Mutating a nanobody against a virginiamycin B lyase family protein

The target is a virginiamycin B lyase family protein from Actinomycetes, or possibly one domain of it.

Target sequence: MADSAAEPYALTTGPDGALWFTLVHSGRIGRFVPGREPTSHRLAPDSGPTVITPGPDGALWFTEHKADRIGRITTDGVIDEFDLPTPGCGPFGIAAGPDGALWTALEIGALARVTPADSTT

Starting nanobody, numbered sequentially along the chain: QVQLQESGGGLVQAGGSLRLSCAASGNTDSIKDTGWYRQAPGKEREFVASISKNGIEEYADSVKGRFTISRDNAKNTVYLQMNSLKPEDTAVYYCAVGVYDERRRRPTFPYWGQGTQVTVSS

The two are predicted to dock like this:
Amino acid sequence: MADSAAEPYALTTGPDGALWFTLVHSGRIGRFVPGREPTSHRLAPDSGPTVITPGPDGALWFTEHKADRIGRITTDGVIDEFDLPTPGCGPFGIAAGPDGALWTALEIGALARVTPADSTT
Amino acid sequence: QVQLQESGGGLVQAGGSLRLSCAASGNTDSIKDTGWYRQAPGKEREFVASISKNGIEEYADSVKGRFTISRDNAKNTVYLQMNSLKPEDTAVYYCAVGVYDERRRRPTFPYWGQGTQVTVSS
Repeated sequence: MADSAAEPYALTTGPDGALWFTLVHSGRIGRFVPGREPTSHRLAPDSGPTVITPGPDGALWFTEHKADRIGRITTDGVIDEFDLPTPGCGPFGIAAGPDGALWTALEIGALARVTPADSTT
Repeated sequence: QVQLQESGGGLVQAGGSLRLSCAASGNTDSIKDTGWYRQAPGKEREFVASISKNGIEEYADSVKGRFTISRDNAKNTVYLQMNSLKPEDTAVYYCAVGVYDERRRRPTFPYWGQGTQVTVSS
């Protein structure tokens, strides 16, 4: 059972029909299906996950504002985390863009573009 | 030790295109990311675009949708395709790389090229 002090920041409906949410202070990604026990998945330390969105690859993508990373979690709970090139860039918002990539807004006045790694060989 | 050679600058009319190249040689396996910066006369050097070892691209707000960065790993070369150029894009463009120095066990400052002039006439 998640602690009642858990502080969800953002949530979205995933491609599996569940609610997926960020737990900014505990550094976790949560998943909830009504009528079932909620679960969560631990990120690397000091992540500070903020915004989460479904990606074009069927996974959930999220920003780790504190760590300057972009994260990806599959509906089965497999996590990949990617460092952004510029230290201190401050990723906040993330969304699937019109070009099929993930775009995130950076506090330094820039955008980052991430192409899902699981595209065809 | 990484050495950088920029090319592709020049004079172009507004609305035109240029492609800049940054070829890296030396200890290229140590490169973490490669980026383009620019400096117009009387202004501070500013970030333009970068690409990480993992292929993550970053773009300054002023160039998004017009500039595209890409990398050819076989040639150790990073490209900046600049489309829909404006007179405001006139600047010296510098290639820079960030590396982690394993011998010193700390990050080092980026290596920089000598710059290539881009001039966009109205």

All structures and binding effects described here are computed predictions, and none has been measured.

Trial 1. The reference is the best design so far, initially the starting nanobody. Does S52R+E58F at least equal it?

Result: No, it is predicted to fall far short. In the reference, binder S52 rests against target P85. Binder E58, also in CDR2, lies against target P85, L106 and A112 and hydrogen bonds to both the backbone and side chain of T86. The variant has no reliably modelled pose. Phenylalanine cannot supply those hydrogen bonds and arginine may crowd the proline, so either could be responsible. Neither is kept.

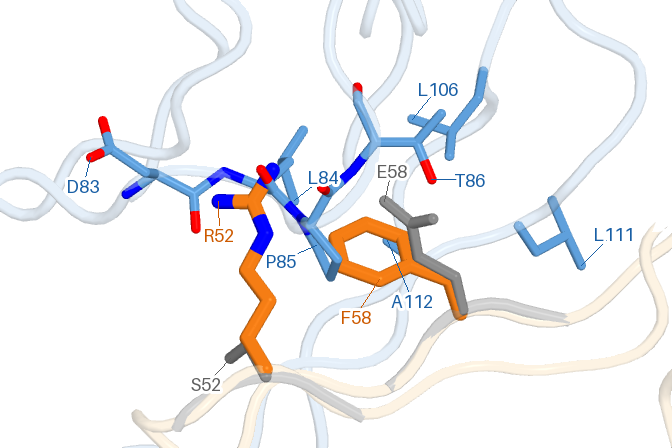
S52R+E58F laid onto the reference pose, with old side chains gray, new ones orange and target residues, including P85, T86, L106 and A112, blue. Throughout, dashed lines are the polar contacts of just the one model drawn; the discussion ignores those that don't recur across predictions.

Trial 2. Does D33I+S52G weaken or strengthen the binder's grip on the target?

Result: It greatly strengthens the predicted grip. Binder I33 in CDR1 sits against target P85, as the aspartate did, while G52 only grazes that proline. Binder N54 also gains a hydrogen bond to the backbone of target D83. A nonpolar side chain plausibly suits the proline ring better than a charged one, and glycine may let CDR2 settle closer, but their shares cannot be separated. This variant becomes the reference.

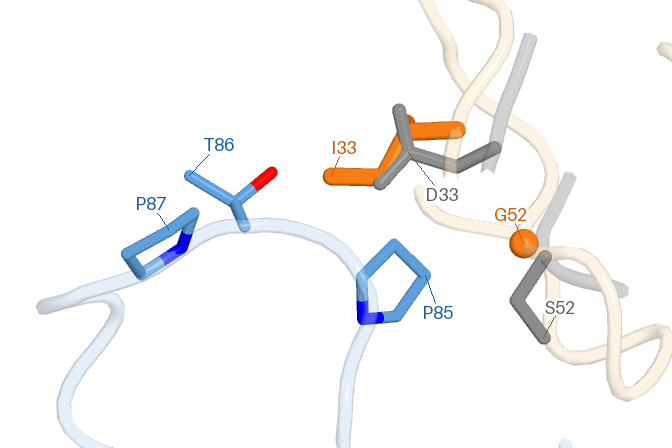
D33I+S52G beside target P85, T86 and P87.

Trial 3. Would I33H+G98A bind more weakly than the reference, or more strongly?

Result: More weakly, by prediction. Binder H33 stays against target P85 and adds a hydrogen bond to its backbone. Binder position 98 in CDR3 has no lasting target contact before or after. The contacts do not explain the decline, but they show that an extra hydrogen bond does not guarantee a better design. Both mutations are dropped.

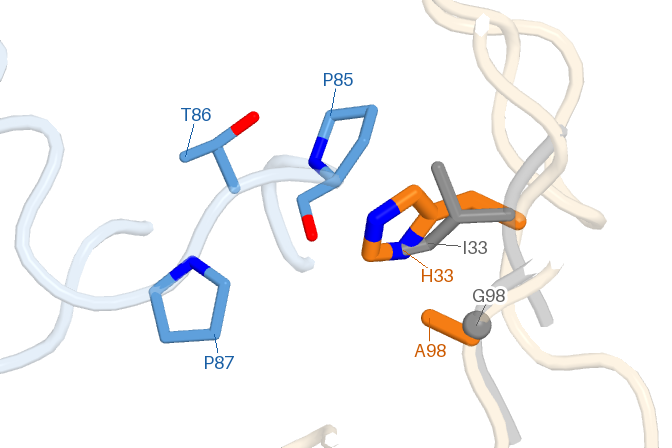
I33H+G98A with target P85, T86 and P87.

Trial 4. Does G52S+Y59W clear the bar set by the reference?

Result: No, its predicted binding is far weaker. Binder Y59 lies against target W103 and shares a backbone hydrogen bond with target L111, but the variant cannot be placed with confidence. The larger tryptophan might disturb that pairing, while restoring serine at binder position 52 takes up room beside target P85. The reference stands.

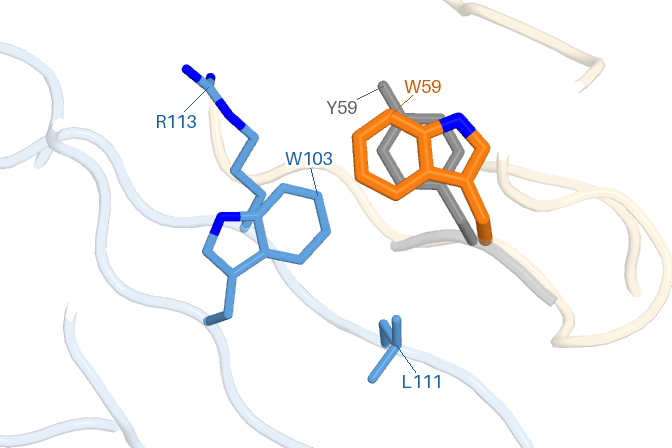
Y59W near target W103, L111 and R113.

Trial 5. Does I56Y+R106M loosen or tighten the hold on the target?

Result: It loosens the modelled hold sharply. Binder I56 in CDR2 nestles against target L84, P85 and V114, a nonpolar patch suited to isoleucine, and binder R106 in CDR3 leans on target P87. No dependable complex emerges for the variant. Tyrosine may fit the patch poorly, though replacing the arginine could also matter. Neither mutation goes forward.

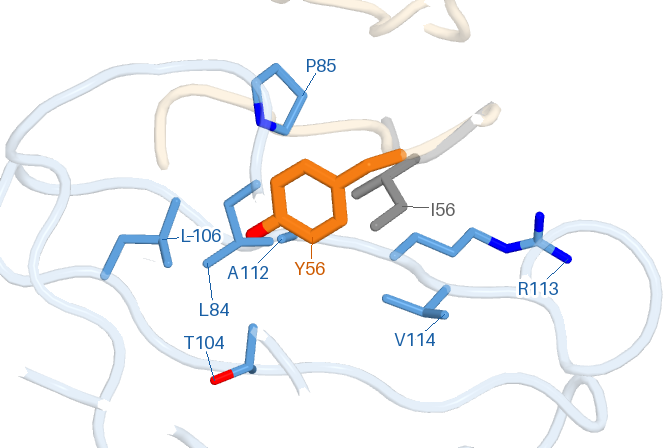
I56Y laid onto the reference pose near target L84, P85 and V114.

Trial 6. Would I33K+G52W be a weaker or a stronger binder than the reference?

Result: Much weaker, the prediction says. Both binder positions face target P85, with I33 against it and G52 just within reach. The variant's placement is uncertain, but a long charged lysine and a bulky tryptophan plausibly overfill the space around this one proline. The reference is unchanged.

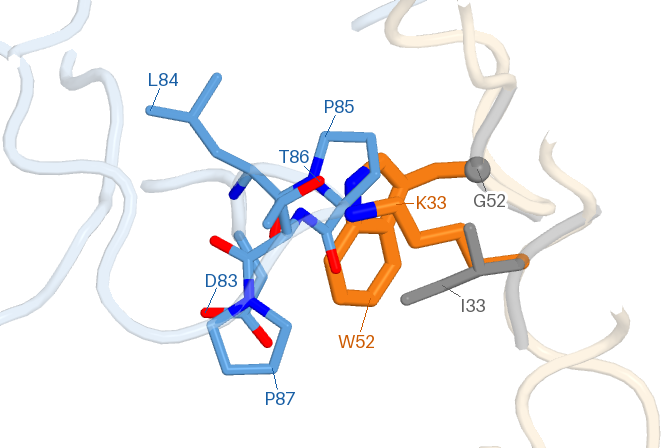
I33K+G52W laid onto the reference pose along target D83 to P87.

Trial 7. Is I51T+R106S at least as good as the reference?

Result: No, it is predicted to fall short. Binder position 51 loses its faint touch on target P85, and S106 only brushes target P87, where arginine lay against the ring. Serine is probably too short to cover that proline, although the threonine may contribute to the decline. Both are set aside.

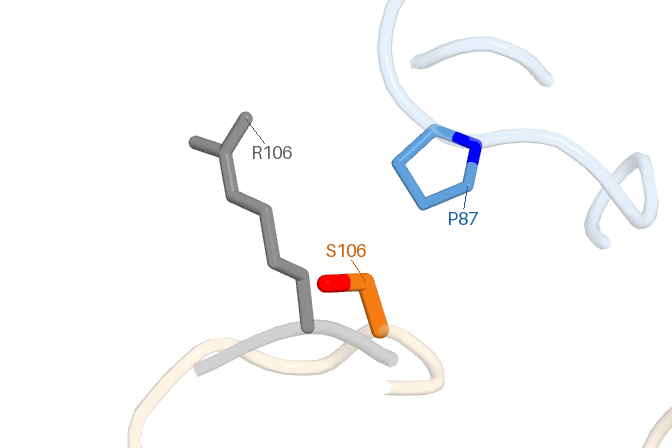
R106S beside target P87.

Trial 8. Is the grip strengthened or weakened by I56V+Y59R?

Result: It is greatly weakened in the prediction, with no trustworthy pose. Valine offers one carbon fewer to target L84, P85 and V114, and arginine replaces the aromatic ring next to target W103. Arginine could still pair its backbone with target L111 in principle, so poorer side chain fit or the added charge seems the likelier cause. The binder keeps I56 and Y59.

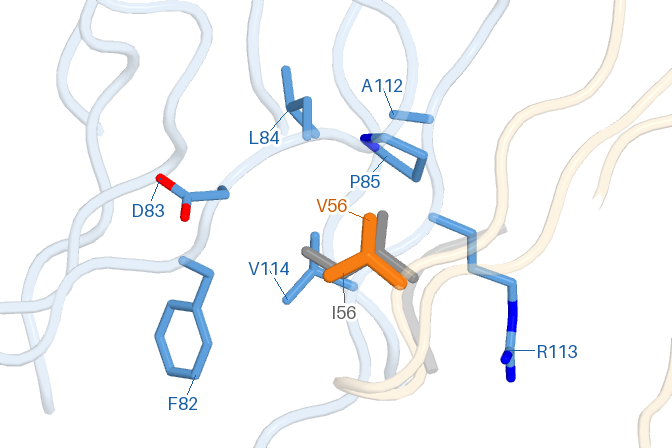
I56V with target L84, P85, V114 and their neighbours.

Trial 9. Would I33F+E58Y bind less tightly than the reference, or more?

Result: Far less tightly, as computed. Binder I33 and E58 both meet target P85, and E58 forms two hydrogen bonds with target T86. The variant finds no convincing position. Two aromatic rings may be too much for this target loop, and tyrosine is unlikely to reproduce the bonding of a carboxylate. Neither is retained.

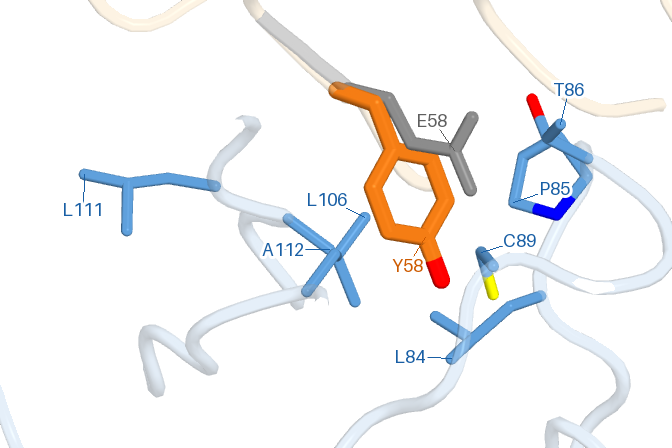
E58Y laid onto the reference pose near target P85, T86, L106 and A112.

Trial 10. Does S50D+I51Y measure up to the reference?

Result: Yes, it is predicted roughly to match it. Binder S50 only skims target P85 and T86, whereas D50 hydrogen bonds to T86. Meanwhile, binder position 51 loses its light contact with target P85, and binder E58 no longer packs against target T86. The gain and losses may cancel. With no clear improvement, the reference stays.

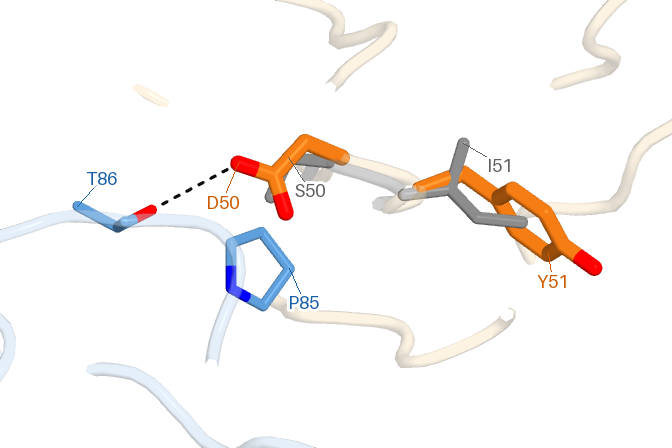
S50D+I51Y beside target P85 and T86.

Trial 11. Does I33Q+I56F strengthen or weaken binding?

Result: It weakens predicted binding severely. In the reference, binder I33 contacts target P85, and binder I56 covers target L84, P85 and V114. The variant has no reliable pose. Phenylalanine is still nonpolar, so its size or shape may be the difficulty, but the longer, polar glutamine could also be at fault. Both isoleucines remain.

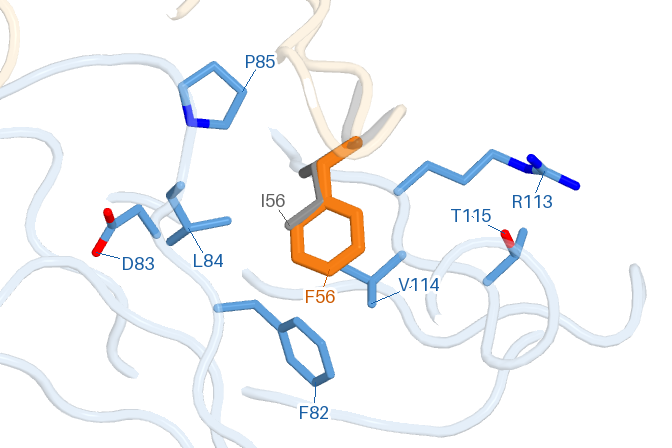
I56F near target F82, L84, P85 and V114.

Trial 12. Would G52W+N54H hold the target more weakly or more strongly than the reference?

Result: Far more weakly, by prediction. Binder G52 sits at the edge of target P85, and binder N54 hydrogen bonds to the backbone of target D83. The variant cannot be positioned with any assurance. Tryptophan may crowd the proline, as suspected in trial 6, and histidine may miss the backbone bond. The pair is discarded.

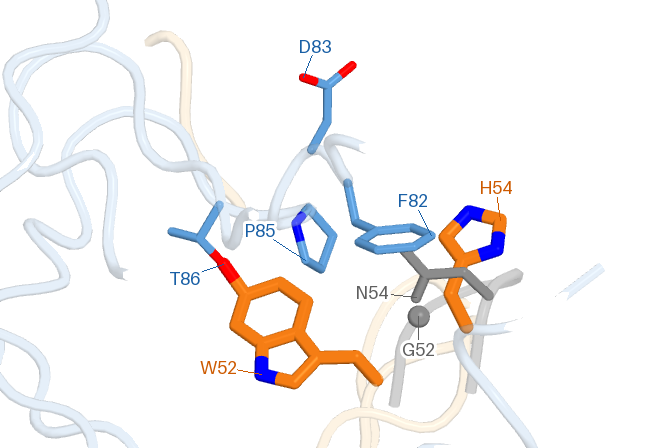
G52W+N54H with target F82, D83, P85 and T86.

Trial 13. Does E58Y+P107W reach the standard of the reference?

Result: No, it is computed to fall far below it. The mutations remove the binder glutamate that bonds to target T86 and the CDR3 proline that rests on target P87. No credible pose is found. The resemblance to trial 9 casts suspicion on E58Y without clearing the tryptophan, and neither is adopted.

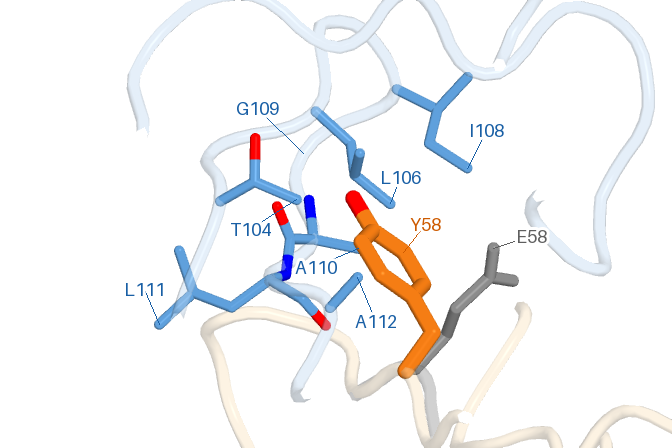
E58Y laid onto the reference pose near target L106, L111 and A112.

Trial 14. Does I51T+G55F tighten or loosen the grip?

Result: It loosens the predicted grip greatly. Binder T51 grazes target P85 just as isoleucine does. Binder F55 gains a marginal touch on target R113, while binder E57 stops packing against that arginine. The ring may disturb this contact, or CDR2 may need glycine's flexibility to turn, though the threonine's part is unresolved. The reference holds.

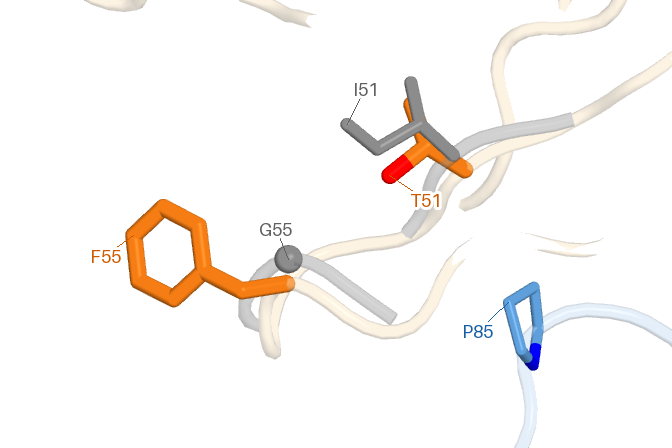
I51T+G55F with target P85.

Trial 15. Would I51M+N54K bind more strongly than the reference, or more weakly?

Result: Much more weakly, as modelled. Binder M51 keeps a slight touch on target P85. Binder K54 loses the hydrogen bond to the target D83 backbone and merely brushes target F82, and binder P107 loses its packing against target P87. Lysine probably cannot place its donor group where the shorter asparagine does. Neither mutation is carried forward.

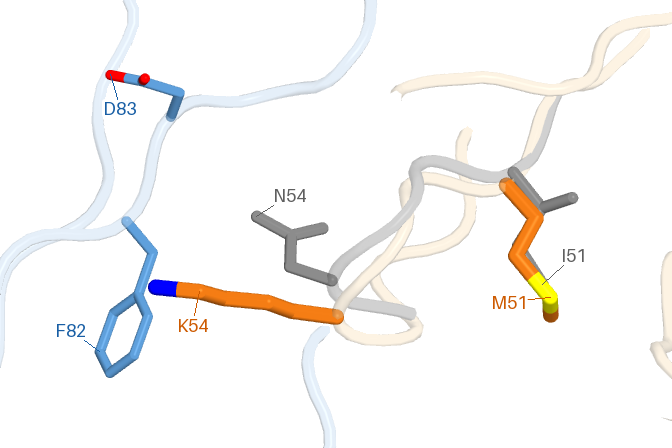
I51M+N54K beside target F82 and D83.

Trial 16. Can E58Y+R106I match or beat the reference?

Result: No, it is expected to bind far more weakly, and its pose is unresolved. The replaced binder side chains are the glutamate bonded to target T86 and the arginine against target P87. E58Y has now fared badly with three different partners, which suggests that the glutamate matters, although it is never changed alone. The reference stays.

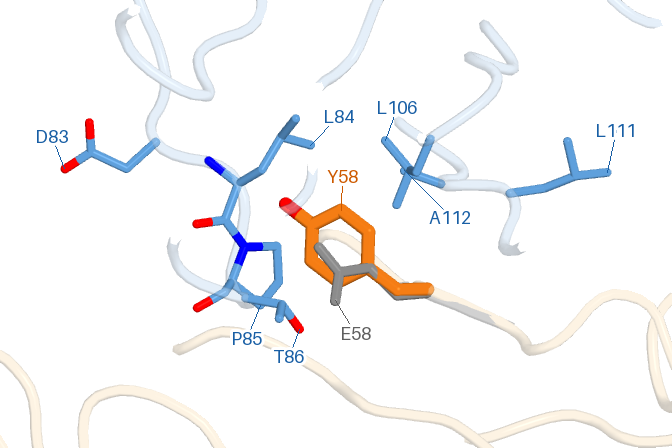
E58Y laid onto the reference pose beside target P85, T86, L106 and A112.

Trial 17. Does I33T+Y100W weaken or strengthen the hold on the target?

Result: It strengthens the predicted hold. Binder T33 remains against target P85 and adds a hydrogen bond to its backbone. Threonine is branched like isoleucine and smaller than the histidine of trial 3, so it may supply this bond with less strain. Binder position 100 in CDR3 has no persistent target contact in either form, but tryptophan could help indirectly, so the credit belongs to the pair. Both enter the new reference.

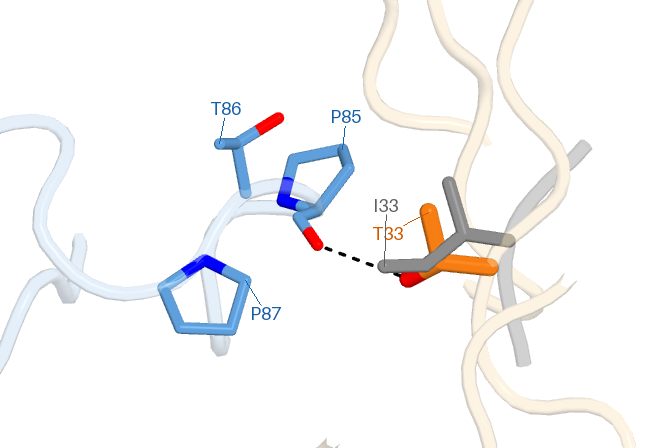
I33T beside target P85, T86 and P87.

Trial 18. Would E57N+P107Y bind more weakly or more strongly than this reference?

Result: More weakly, in the prediction. Binder N57 keeps the backbone hydrogen bond with target R113 but loses the glutamate's salt bridge and packing there. Binder Y107 lies against target D83, L84 and P85 instead of P87. Elsewhere, binder F47 gains contact with target T86 and I108, and binder S50 with target P85, while binder E58 and D61 lose their packing on target T86 and G109, respectively. The new contacts apparently fail to repay the losses, of which the charge pair may be the most costly. Neither mutation is kept.

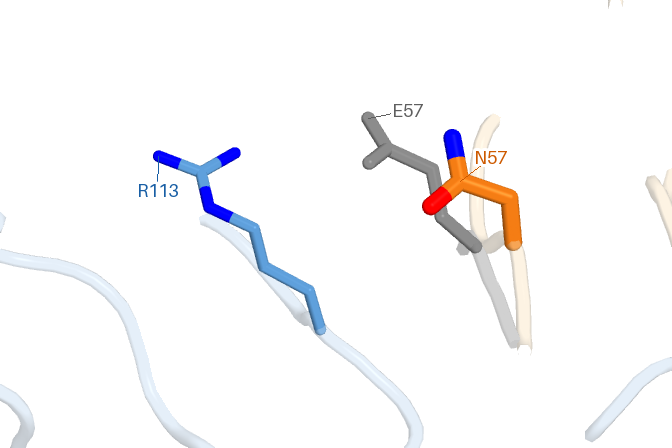
E57N beside target R113.

The best design overall comes from trial 17 and carries D33T+S52G+Y100W relative to the start. It is predicted to bind far better than the starting nanobody, and its interface is modelled with confidence.

Final sequence: QVQLQESGGGLVQAGGSLRLSCAASGNTDSIKTTGWYRQAPGKEREFVASIGKNGIEEYADSVKGRFTISRDNAKNTVYLQMNSLKPEDTAVYYCAVGVWDERRRRPTFPYWGQGTQVTVSS

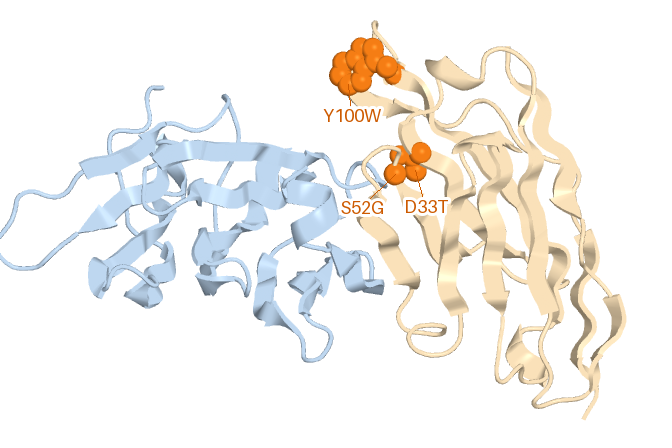
The whole final complex, with the target pale blue, the binder pale orange and side chains that differ from the start as orange spheres.

The predictions favor a binder that fits closely around target P85 and pairs its backbone with the nearby target strand. CDR2 and the framework just after it carry most of this interface. Binder E57, Y59 and D61 form backbone hydrogen bonds with target R113, L111 and G109, respectively, and binder K64 rests on target L111. The favored binder side chains are asparagine at 54 for the target D83 backbone, isoleucine at 56 for the nonpolar patch, glutamate at 57 for the charge of target R113, glutamate at 58 for target T86, and tyrosine at 59.

Beside target P85, the predictions favor a compact, uncharged residue at binder position 33, with threonine offering both packing and a hydrogen bond, together with glycine at 52. They also favor keeping binder G55 and P107, the latter against target P87. They disfavor variants that add bulk at binder positions 52, 55, 56 or 58, put long or aromatic side chains at 33, or give up the existing hydrogen bonds and salt bridge. Because every trial changes two residues, each preference at a single position remains an inference.